A nanobody against an ERCC4 domain-containing protein

Our starting design is a nanobody modelled against an ERCC4 domain-containing protein. Every structure and binding effect here is a computed prediction, and experiments might tell a different story.

Target: MKLAKYKACICEGSAEEAIMDVLIDNHLLIFEREEMLEEQVIRCREGKKFEEKYLRKGFMDKISVIRVLDSRRENFKISKAYENKVDVINVITAPEIEMLIIYNEGKYDDFKKSKLKPSDYCKRNHKMKEVKTYSFVKKYFSNPAILMDAIKKYYEMSRIPKGEYTLLDLINYNNS

Starting design: EVQLVESGGGLVQAGGSLRLSCVASGITISNHVMAWYRQPPGNERDWVATIKGSKSYYADSVKGRFTVSRDNAKNTLYLQMNSLEPEDTATYYCWDLRNIIWGQGTLVTVSS

This is the structural model for those sequences.
């Protein structure tokens, strides 16, 4: 994966933001926090608002907009005036972030038998009901080996549509 | 069998120095992203330093005092720890990103 000099990391929710913060703070990504706009994960779901805040007036370098999504349905349109300055890259965590935790708890087979959605499965399990919160995810994945194992398993299990990536593609995993 | 084995821990007085070693076997670590973590008594495992390509990164609490390095000929990761403080007391662990493995740890005790 080739990225521009500057990155705009955009997360859809608090769980994804926590995961990205764990990865960047442990230096596991193929880029560093200093390369990110505002040196932080950005909450910006619309391309037009992104243009207004970051692309108007004088930004000279190309930006890789990395959208970290638990859903693949949202559009992020950049106007034609800025097409040359922005690459939009969609990175799919898992179909649902809950799958990382379900796997790590050894509950995948039980989850499959339940035929529930990951979110519904987690709501039925008292230990997992806060799985979408920043603080829960940040603490749960504070050990980088646990997070990395979960990300690898997601990549191995997932079918990724053409032009989309997983978290493993952002991680310095096979490039070391 | 892939293994990481730490050594070089021990008792040292505040202001002193130690050099930790992490010898890898079953893999060649010359281009791996590798890190040192530490676990103070009764606390969680905290990040200390990472070596990534030609760059090294450090936690704020150790920056300027600790240096991570690698000797490719010996397949060994090092942590040079200078100006040690009692707060540096912990079990130090070596970690390899590519294989997602930990060493067994080496205890460092810094006395006042």
């Amino acid at each position: 994966m080739k990225l521009a000099k500057y990155k705009a990391c955009i997360c859809e929710g608090s769980a994804e933001e926590a995961i990205m913060d764990v990865l960047i703070d442990n230096h596991l990504l193929i880029f560093e926090r200093e390369e990110m706009l505002e040196e932080q994960v950005i909450r910006c779901r619309e391309g037009k608002k992104f243009e207004e805040k970051y692309l108007r007036k004088g930004f000279m370098d190309k930006i890789s907009v990395i959208r970290v999504l638990d859903s693949r349905r949202e559009n992020f349109k950049i106007s034609k005036a800025y097409e040359n300055k922005v690459d939009v890259i969609n990175v799919i965590t898992a179909p649902e972030i809950e799958m990382l935790i379900i796997y790590n708890e050894g509950k995948y087979d039980d989850f499959k038998k339940s035929k529930l959605k990951p979110s519904d499965y987690c709501k039925r399990n008292h230990k997992m009901k806060e799985v979408k919160t920043y603080s829960f995810v940040k603490k749960y994945f504070s050990n980088p080996a646990i997070l990395m194992d979960a990300i690898k398993k997601y990549y191995e299990m997932s079918r990724i549509p053409k032009g989309e990536y997983t978290l493993l593609d952002l991680i310095n995993y096979n490039n070391s | 069998e892939v293994q990481l084995v730490e050594s070089g821990g021990g008792l040292v007085q505040a202001g002193g120095s130690l050099r930790l070693s992490c010898v890898a076997s079953g893999i060649t670590i010359s281009n791996h992203v590798m890190a040192w973590y530490r676990q103070p008594p009764g606390n969680e495992r905290d990040w200390v330093a990472t070596i990534k390509g030609s760059k090294s990164y450090y936690a704020d609490s150790v920056k300027g005092r600790f240096t991570v390095s690698r000797d490719n000929a010996k397949n060994t990761l090092y942590l040079q720890m200078n100006s040690l403080e009692p707060e540096d007391t912990a079990t130090y662990y070596c970690w390899d990103l590519r294989n997602i493995i930990w060493g067994q740890g080496t205890l460092v005790t810094v006395s006042s």

Numbering runs sequentially along each chain rather than by an antibody scheme. The nanobody's CDR3 residues W95, L97 and I100 cover a hydrophobic patch made of the target's L28, P144, A145 and M148. In CDR2, K52 forms a salt bridge with target E32, while Y57 lies against H27 and hydrogen-bonds to E32. CDR1's V33 touches target N172, and framework residues Y37, W47 and W102 meet target N26, H27, P144 and A145. Mutations are always in the nanobody, and each mutant is compared with its parent, the best design so far.

Q: Would Y57L/L97V be a gain or a loss for binding?

A: A predicted gain, and this mutant becomes the parent. L57 keeps target H27 but gives up E32, and V97 keeps L28 but gives up M148. K52 also loses its hydrogen bonds to the target backbone. In exchange, CDR1's N31 and V33 form backbone-to-backbone hydrogen bonds with target N175 and Y173. The smaller side chains may let CDR1 settle against the target's C-terminal tail.

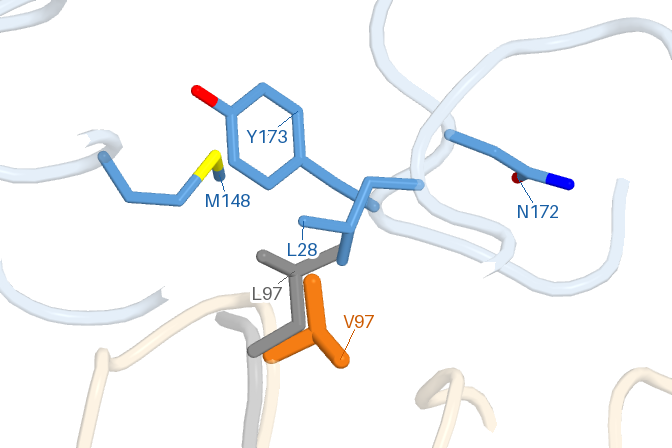
L97V near target L28, M148 and Y173, with the old side chain gray, the new one orange and target residues blue. Only one of the repeated predictions is pictured each time, with dashes for its possible hydrogen bonds; the text counts only contacts that most of the models share.

Q: Does W95K/R98W hold the target as well as its parent?

A: No, its predicted hold is far weaker, and the model cannot place it reliably. W95 covered the hydrophobic patch, and R98 lay against target Y173 and hydrogen-bonded to N174. Burying a lysine's charge in that patch is probably costly, though the bulky W98 may contribute.

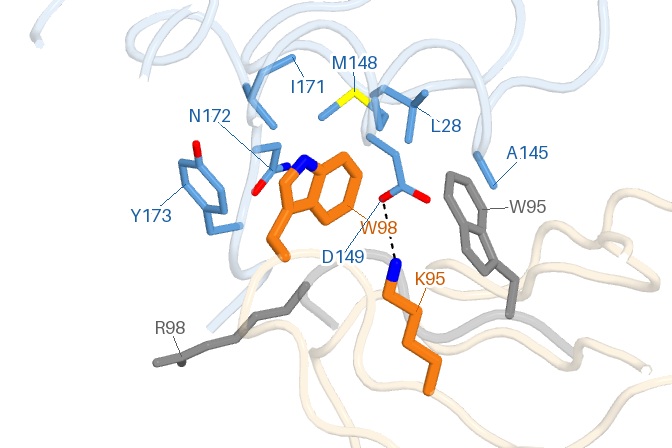
W95K and R98W near target L28, A145, M148 and Y173.

Q: What is the net effect of S54D/I100N?

A: A large predicted gain, making this the new parent. Position 54 has no lasting target contact before or after. I100 touched target A145, M148, D149 and K152; N100 rests on A145 alone and hydrogen-bonds to its backbone. A small amide may suit this partly charged edge of the patch, although S54D could help indirectly.

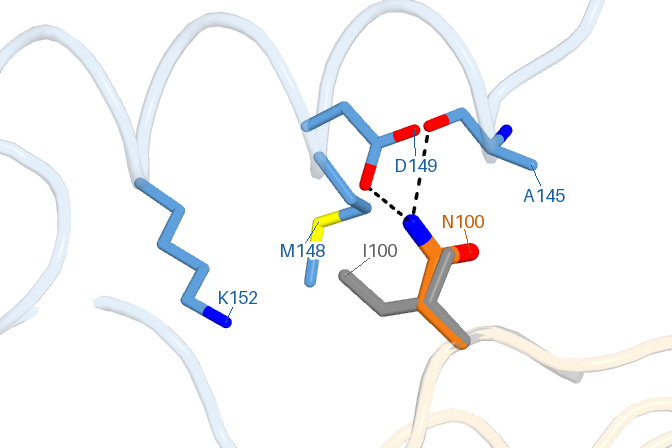
I100N beside target A145, M148, D149 and K152.

Q: Does N31M/N100T compromise recognition?

A: Yes, predicted recognition suffers badly. M31 keeps the backbone bond to target N175. T100 leaves A145, instead touching M148 and hydrogen-bonding to D149, and the backbones of nanobody H32 and R98 gain bonds too. These additions do not compensate, which hints that the A145 bond matters, though M31 may carry its own cost.

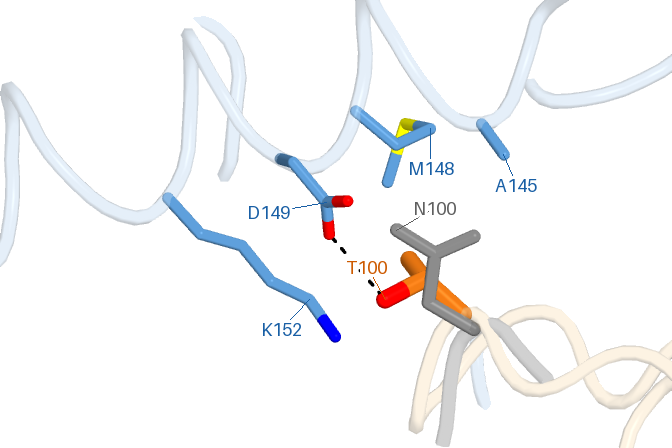
N100T beside target A145, M148 and D149.

Q: Is S30Q/W95I a gain or a loss?

A: A large predicted loss, with no dependable binding pose. S30 only grazed target N175, whereas W95 spanned L28, P144, A145 and M148. Isoleucine is hydrophobic but probably too small to replace the indole ring, making it the likelier cause.

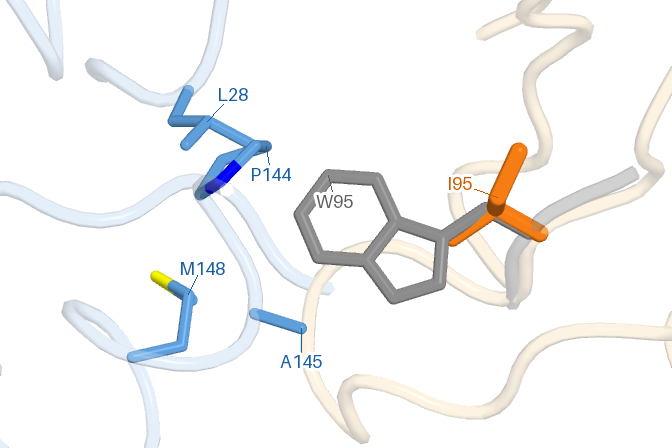
W95I laid onto the parent's pose, near target L28, P144, A145 and M148.

Q: Does G53D/R98H keep the parent's grip?

A: Yes, it is predicted to hold about as well, and the parent stays. H98 reproduces arginine's packing on target Y173 and N174 and its hydrogen bond to N174. D53 keeps the backbone bond to N175 and adds bonds to S176, with no evident benefit, perhaps because a chain end is mobile and exposed to water.

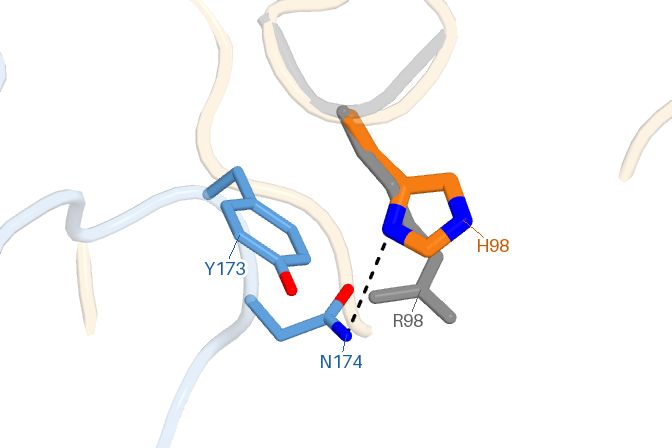
R98H beside target Y173 and N174.

Q: What does V33F/G53D do to binding overall?

A: It brings a large predicted loss. V33 nestled against target N172, Y173 and N174; F33 lies against H27, L28 and N172 instead. CDR1's backbone bonds to the tail disappear, and D53 only brushes N172. Since G53D was tolerated alongside R98H, the bulky ring is the stronger suspect.

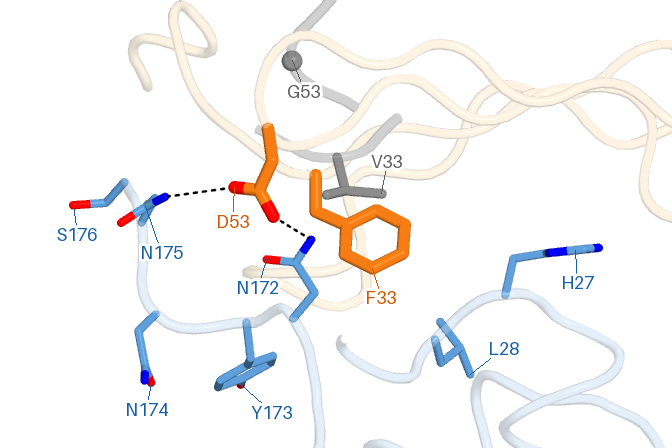
V33F and G53D near target H27, L28 and N172 through S176.

Q: Does V33G/L57I impair recognition?

A: Yes, severely, according to the prediction. G33 makes a backbone bond to target N175 but loses valine's packing and its bond to Y173, and N31 lets go of N175. I57 merely skims H27, where leucine packed. With no side chain, glycine probably cannot brace the tail.

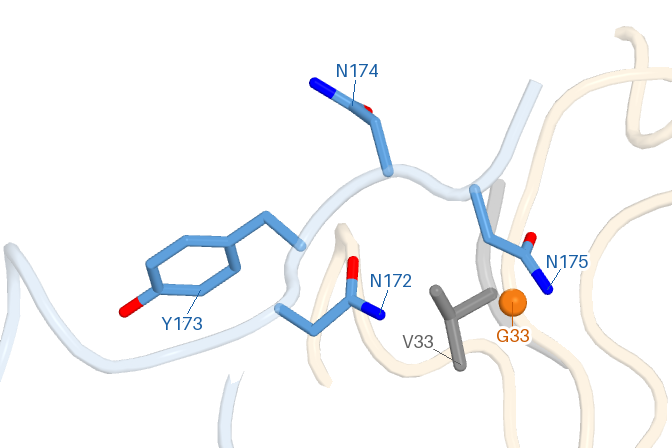
V33G beside target N172, Y173, N174 and N175.

Q: Would L57M/V97T count as a gain or a loss?

A: A predicted loss. M57 reaches target E32 as well as H27, and T97 still meets L28, but V33 no longer packs on Y173. Threonine has valine's shape with a hydroxyl replacing a methyl, which may sit poorly against a leucine. The methionine could also be responsible.

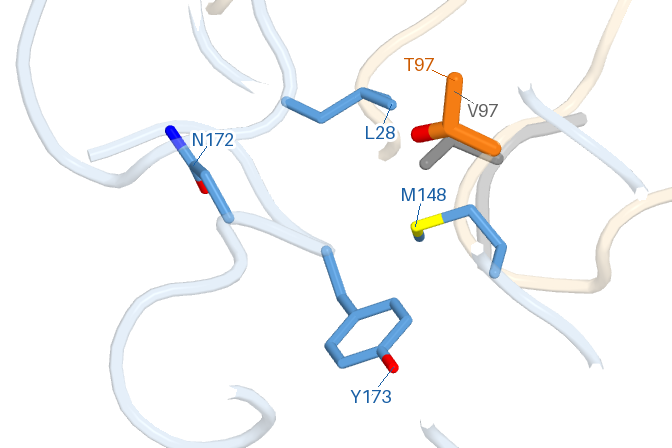
V97T near target L28, M148, N172 and Y173.

Q: Does D54R/R98K hold on as well as the parent?

A: Yes, predicted binding is about the same, so the parent is kept. Position 54 reverses its charge and still makes no stable contact. K98 stays against target Y173 but loses N174, suggesting that the hydrogen bond there is dispensable.

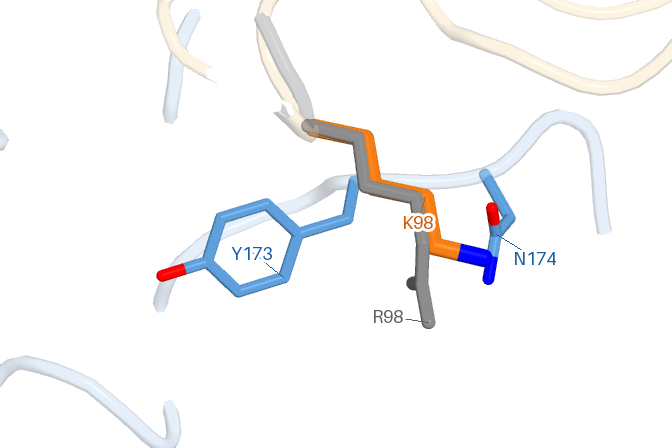
R98K beside target Y173 and N174.

Q: What is the net result of W95F/V97M?

A: A large loss in predicted binding. Of the patch that tryptophan covered, F95 touches only target A145. M97 keeps L28 and adds N172, and nanobody W102 picks up P144, without making up the difference. An aromatic ring alone seems insufficient at 95, though the longer M97 may also interfere.

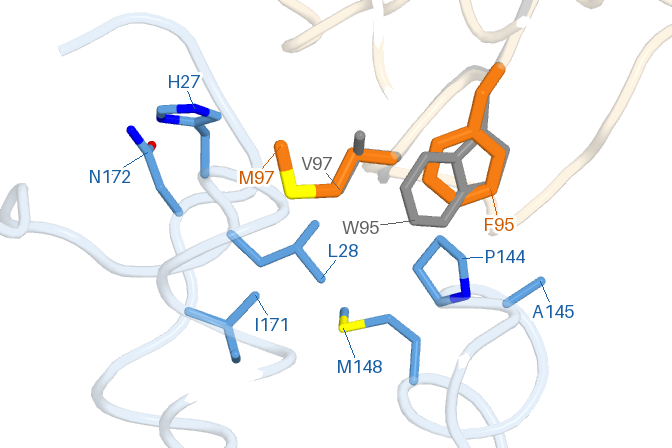
W95F and V97M near target L28, P144, A145, M148 and N172.

Q: Does V33E/L57R compromise recognition?

A: Yes, predicted recognition falls sharply, and no convincing pose emerges. V33 packed against the target's tail and L57 against H27. Both become charged, and the cost of stripping water from either could outweigh any new interaction.

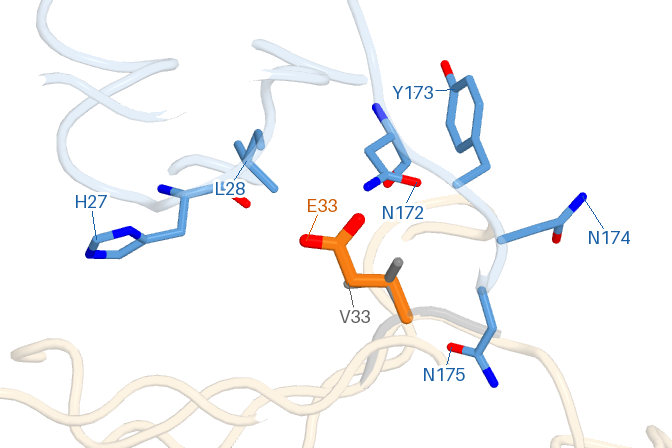
V33E laid onto the parent's pose, near target H27, L28 and N172 through N175.

Q: On which side does S30N/K52L fall, gain or loss?

A: A large predicted loss, and the nanobody docks differently. N30 loses serine's faint touch on target N175. L52 cannot form the salt bridge with E32 and turns up against P144 instead. That charge pair may help fix the nanobody's orientation.

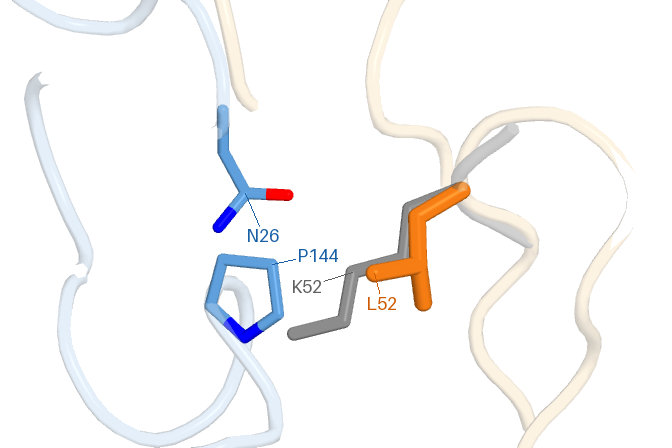
K52L near target N26 and P144, with the parent laid onto the mutant's pose.

Q: Does S30N/H32S hold the target as firmly?

A: Yes, about as firmly in the model, and the parent remains. N30 gains a backbone bond to target N175, while S32, like histidine, only brushes the tail. Tolerance of S30N here points to K52L as the trouble in the previous mutant.

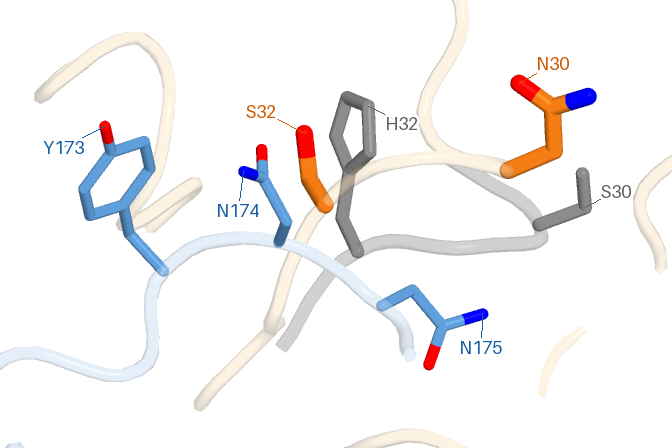
S30N and H32S beside target Y173, N174 and N175.

Q: Where does K52S/G53L leave binding on balance?

A: At a predicted net loss. S52 trades the salt bridge with target E32 for a hydrogen bond to N175. L53 loses glycine's backbone bond to N175, and N31 loses its own. A neutral bond to the tail seems a poor substitute for the charge pair, though leucine may also disturb the loop.

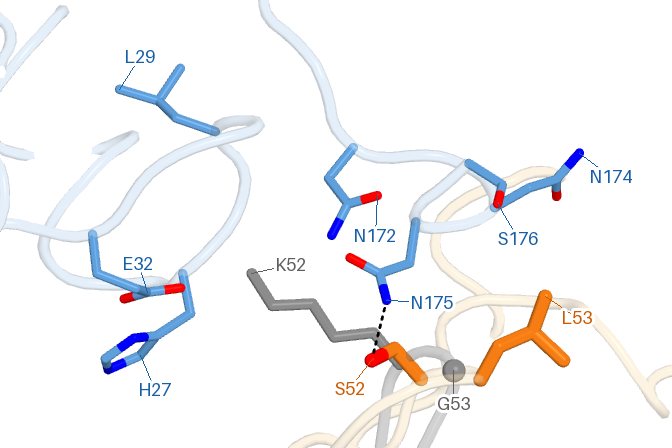
K52S and G53L near target E32, N172, N174 and N175.

Q: Does recognition suffer with S30T/R98L?

A: Yes, greatly, by prediction, and the pose becomes uncertain. S30 scarcely touched the target, while R98 lay along Y173 and N174. Histidine and lysine were tolerated at 98, so leucine may lack the polarity this spot needs, but an effect of T30 cannot be excluded.

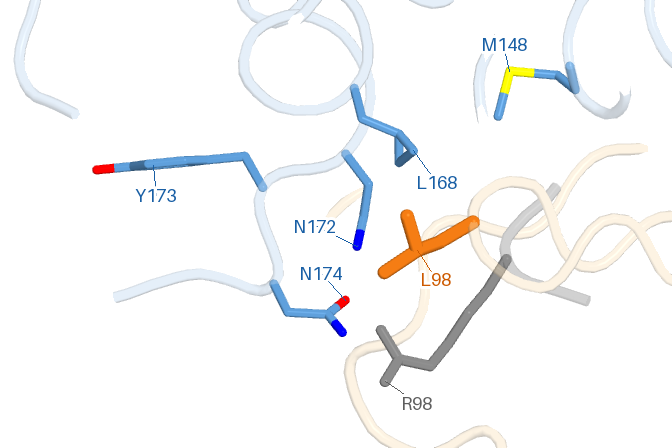
R98L near target M148, N172, Y173 and N174.

Q: Is H32Y/V97W a gain or a loss?

A: A large predicted loss, without a trustworthy pose. H32 lightly touched the tail, and V97 rested on target L28. Both replacements are larger, and tryptophan in particular may crowd the space between L28 and the tail.

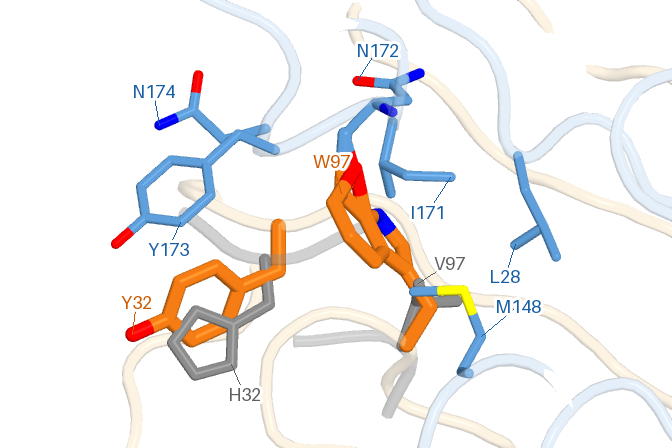
H32Y and V97W near target L28, M148, N172 and Y173.

Q: Does V33K/R98S hold on as well as its parent?

A: No, predicted binding is far weaker, and the model finds no settled placement. V33 and R98 both packed on target Y173 and N174. A long, charged side chain at 33 and a short one at 98 plausibly remove that support together.

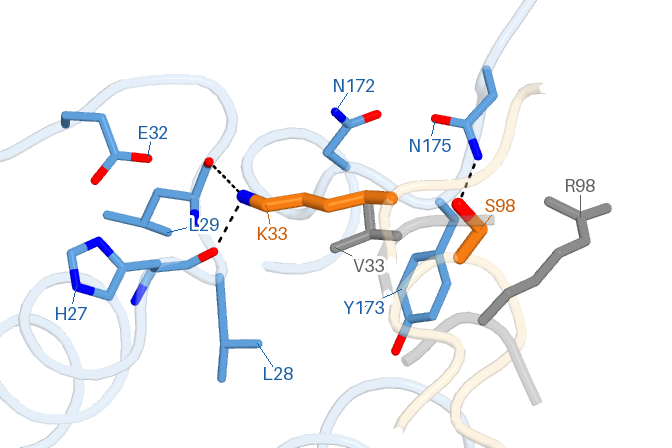
V33K and R98S near target L28, E32, N172 and Y173.

The best design overall is therefore Y57L/L97V/S54D/I100N. It has a confidently modelled interface and is predicted to bind far better than the start.

Final design: EVQLVESGGGLVQAGGSLRLSCVASGITISNHVMAWYRQPPGNERDWVATIKGDKSLYADSVKGRFTVSRDNAKNTLYLQMNSLEPEDTATYYCWDVRNNIWGQGTLVTVSS

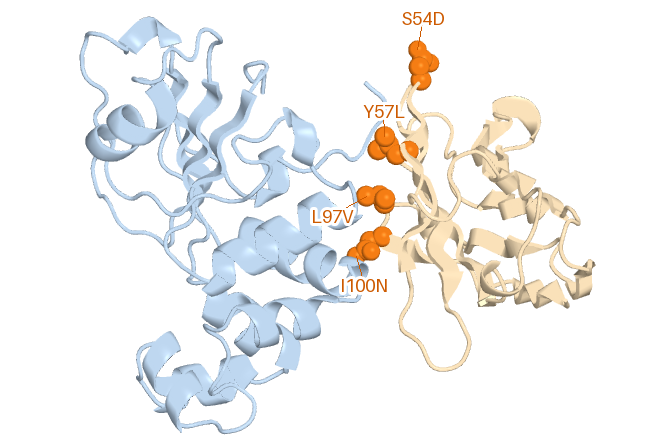
The final complex, with the target pale blue, the nanobody pale orange and side chains changed from the start as orange spheres.

So what does this target want? Mutations came in pairs, so each preference is an inference. On the hydrophobic patch, the predictions favor tryptophan at 95, a compact valine at 97 against target L28, and asparagine at 100 bonding to the A145 backbone. Along the tail, they favor valine at 33, backbone bonds from 31 and 33 to target N175 and Y173, and arginine, histidine or lysine at 98. They also favor K52 paired with target E32 and leucine at 57 against H27, with the framework's Y37, W47 and W102 in support.

Position 54 appears permissive, and 30, 32 and 53 accept some polar replacements. The predictions argue against shrinking W95, enlarging V97 or making it polar, removing the charge at 52, and putting glycine, an aromatic ring or a charge at 33. Extra hydrogen bonds to the tail bring no predicted gain unless they come with a better overall fit.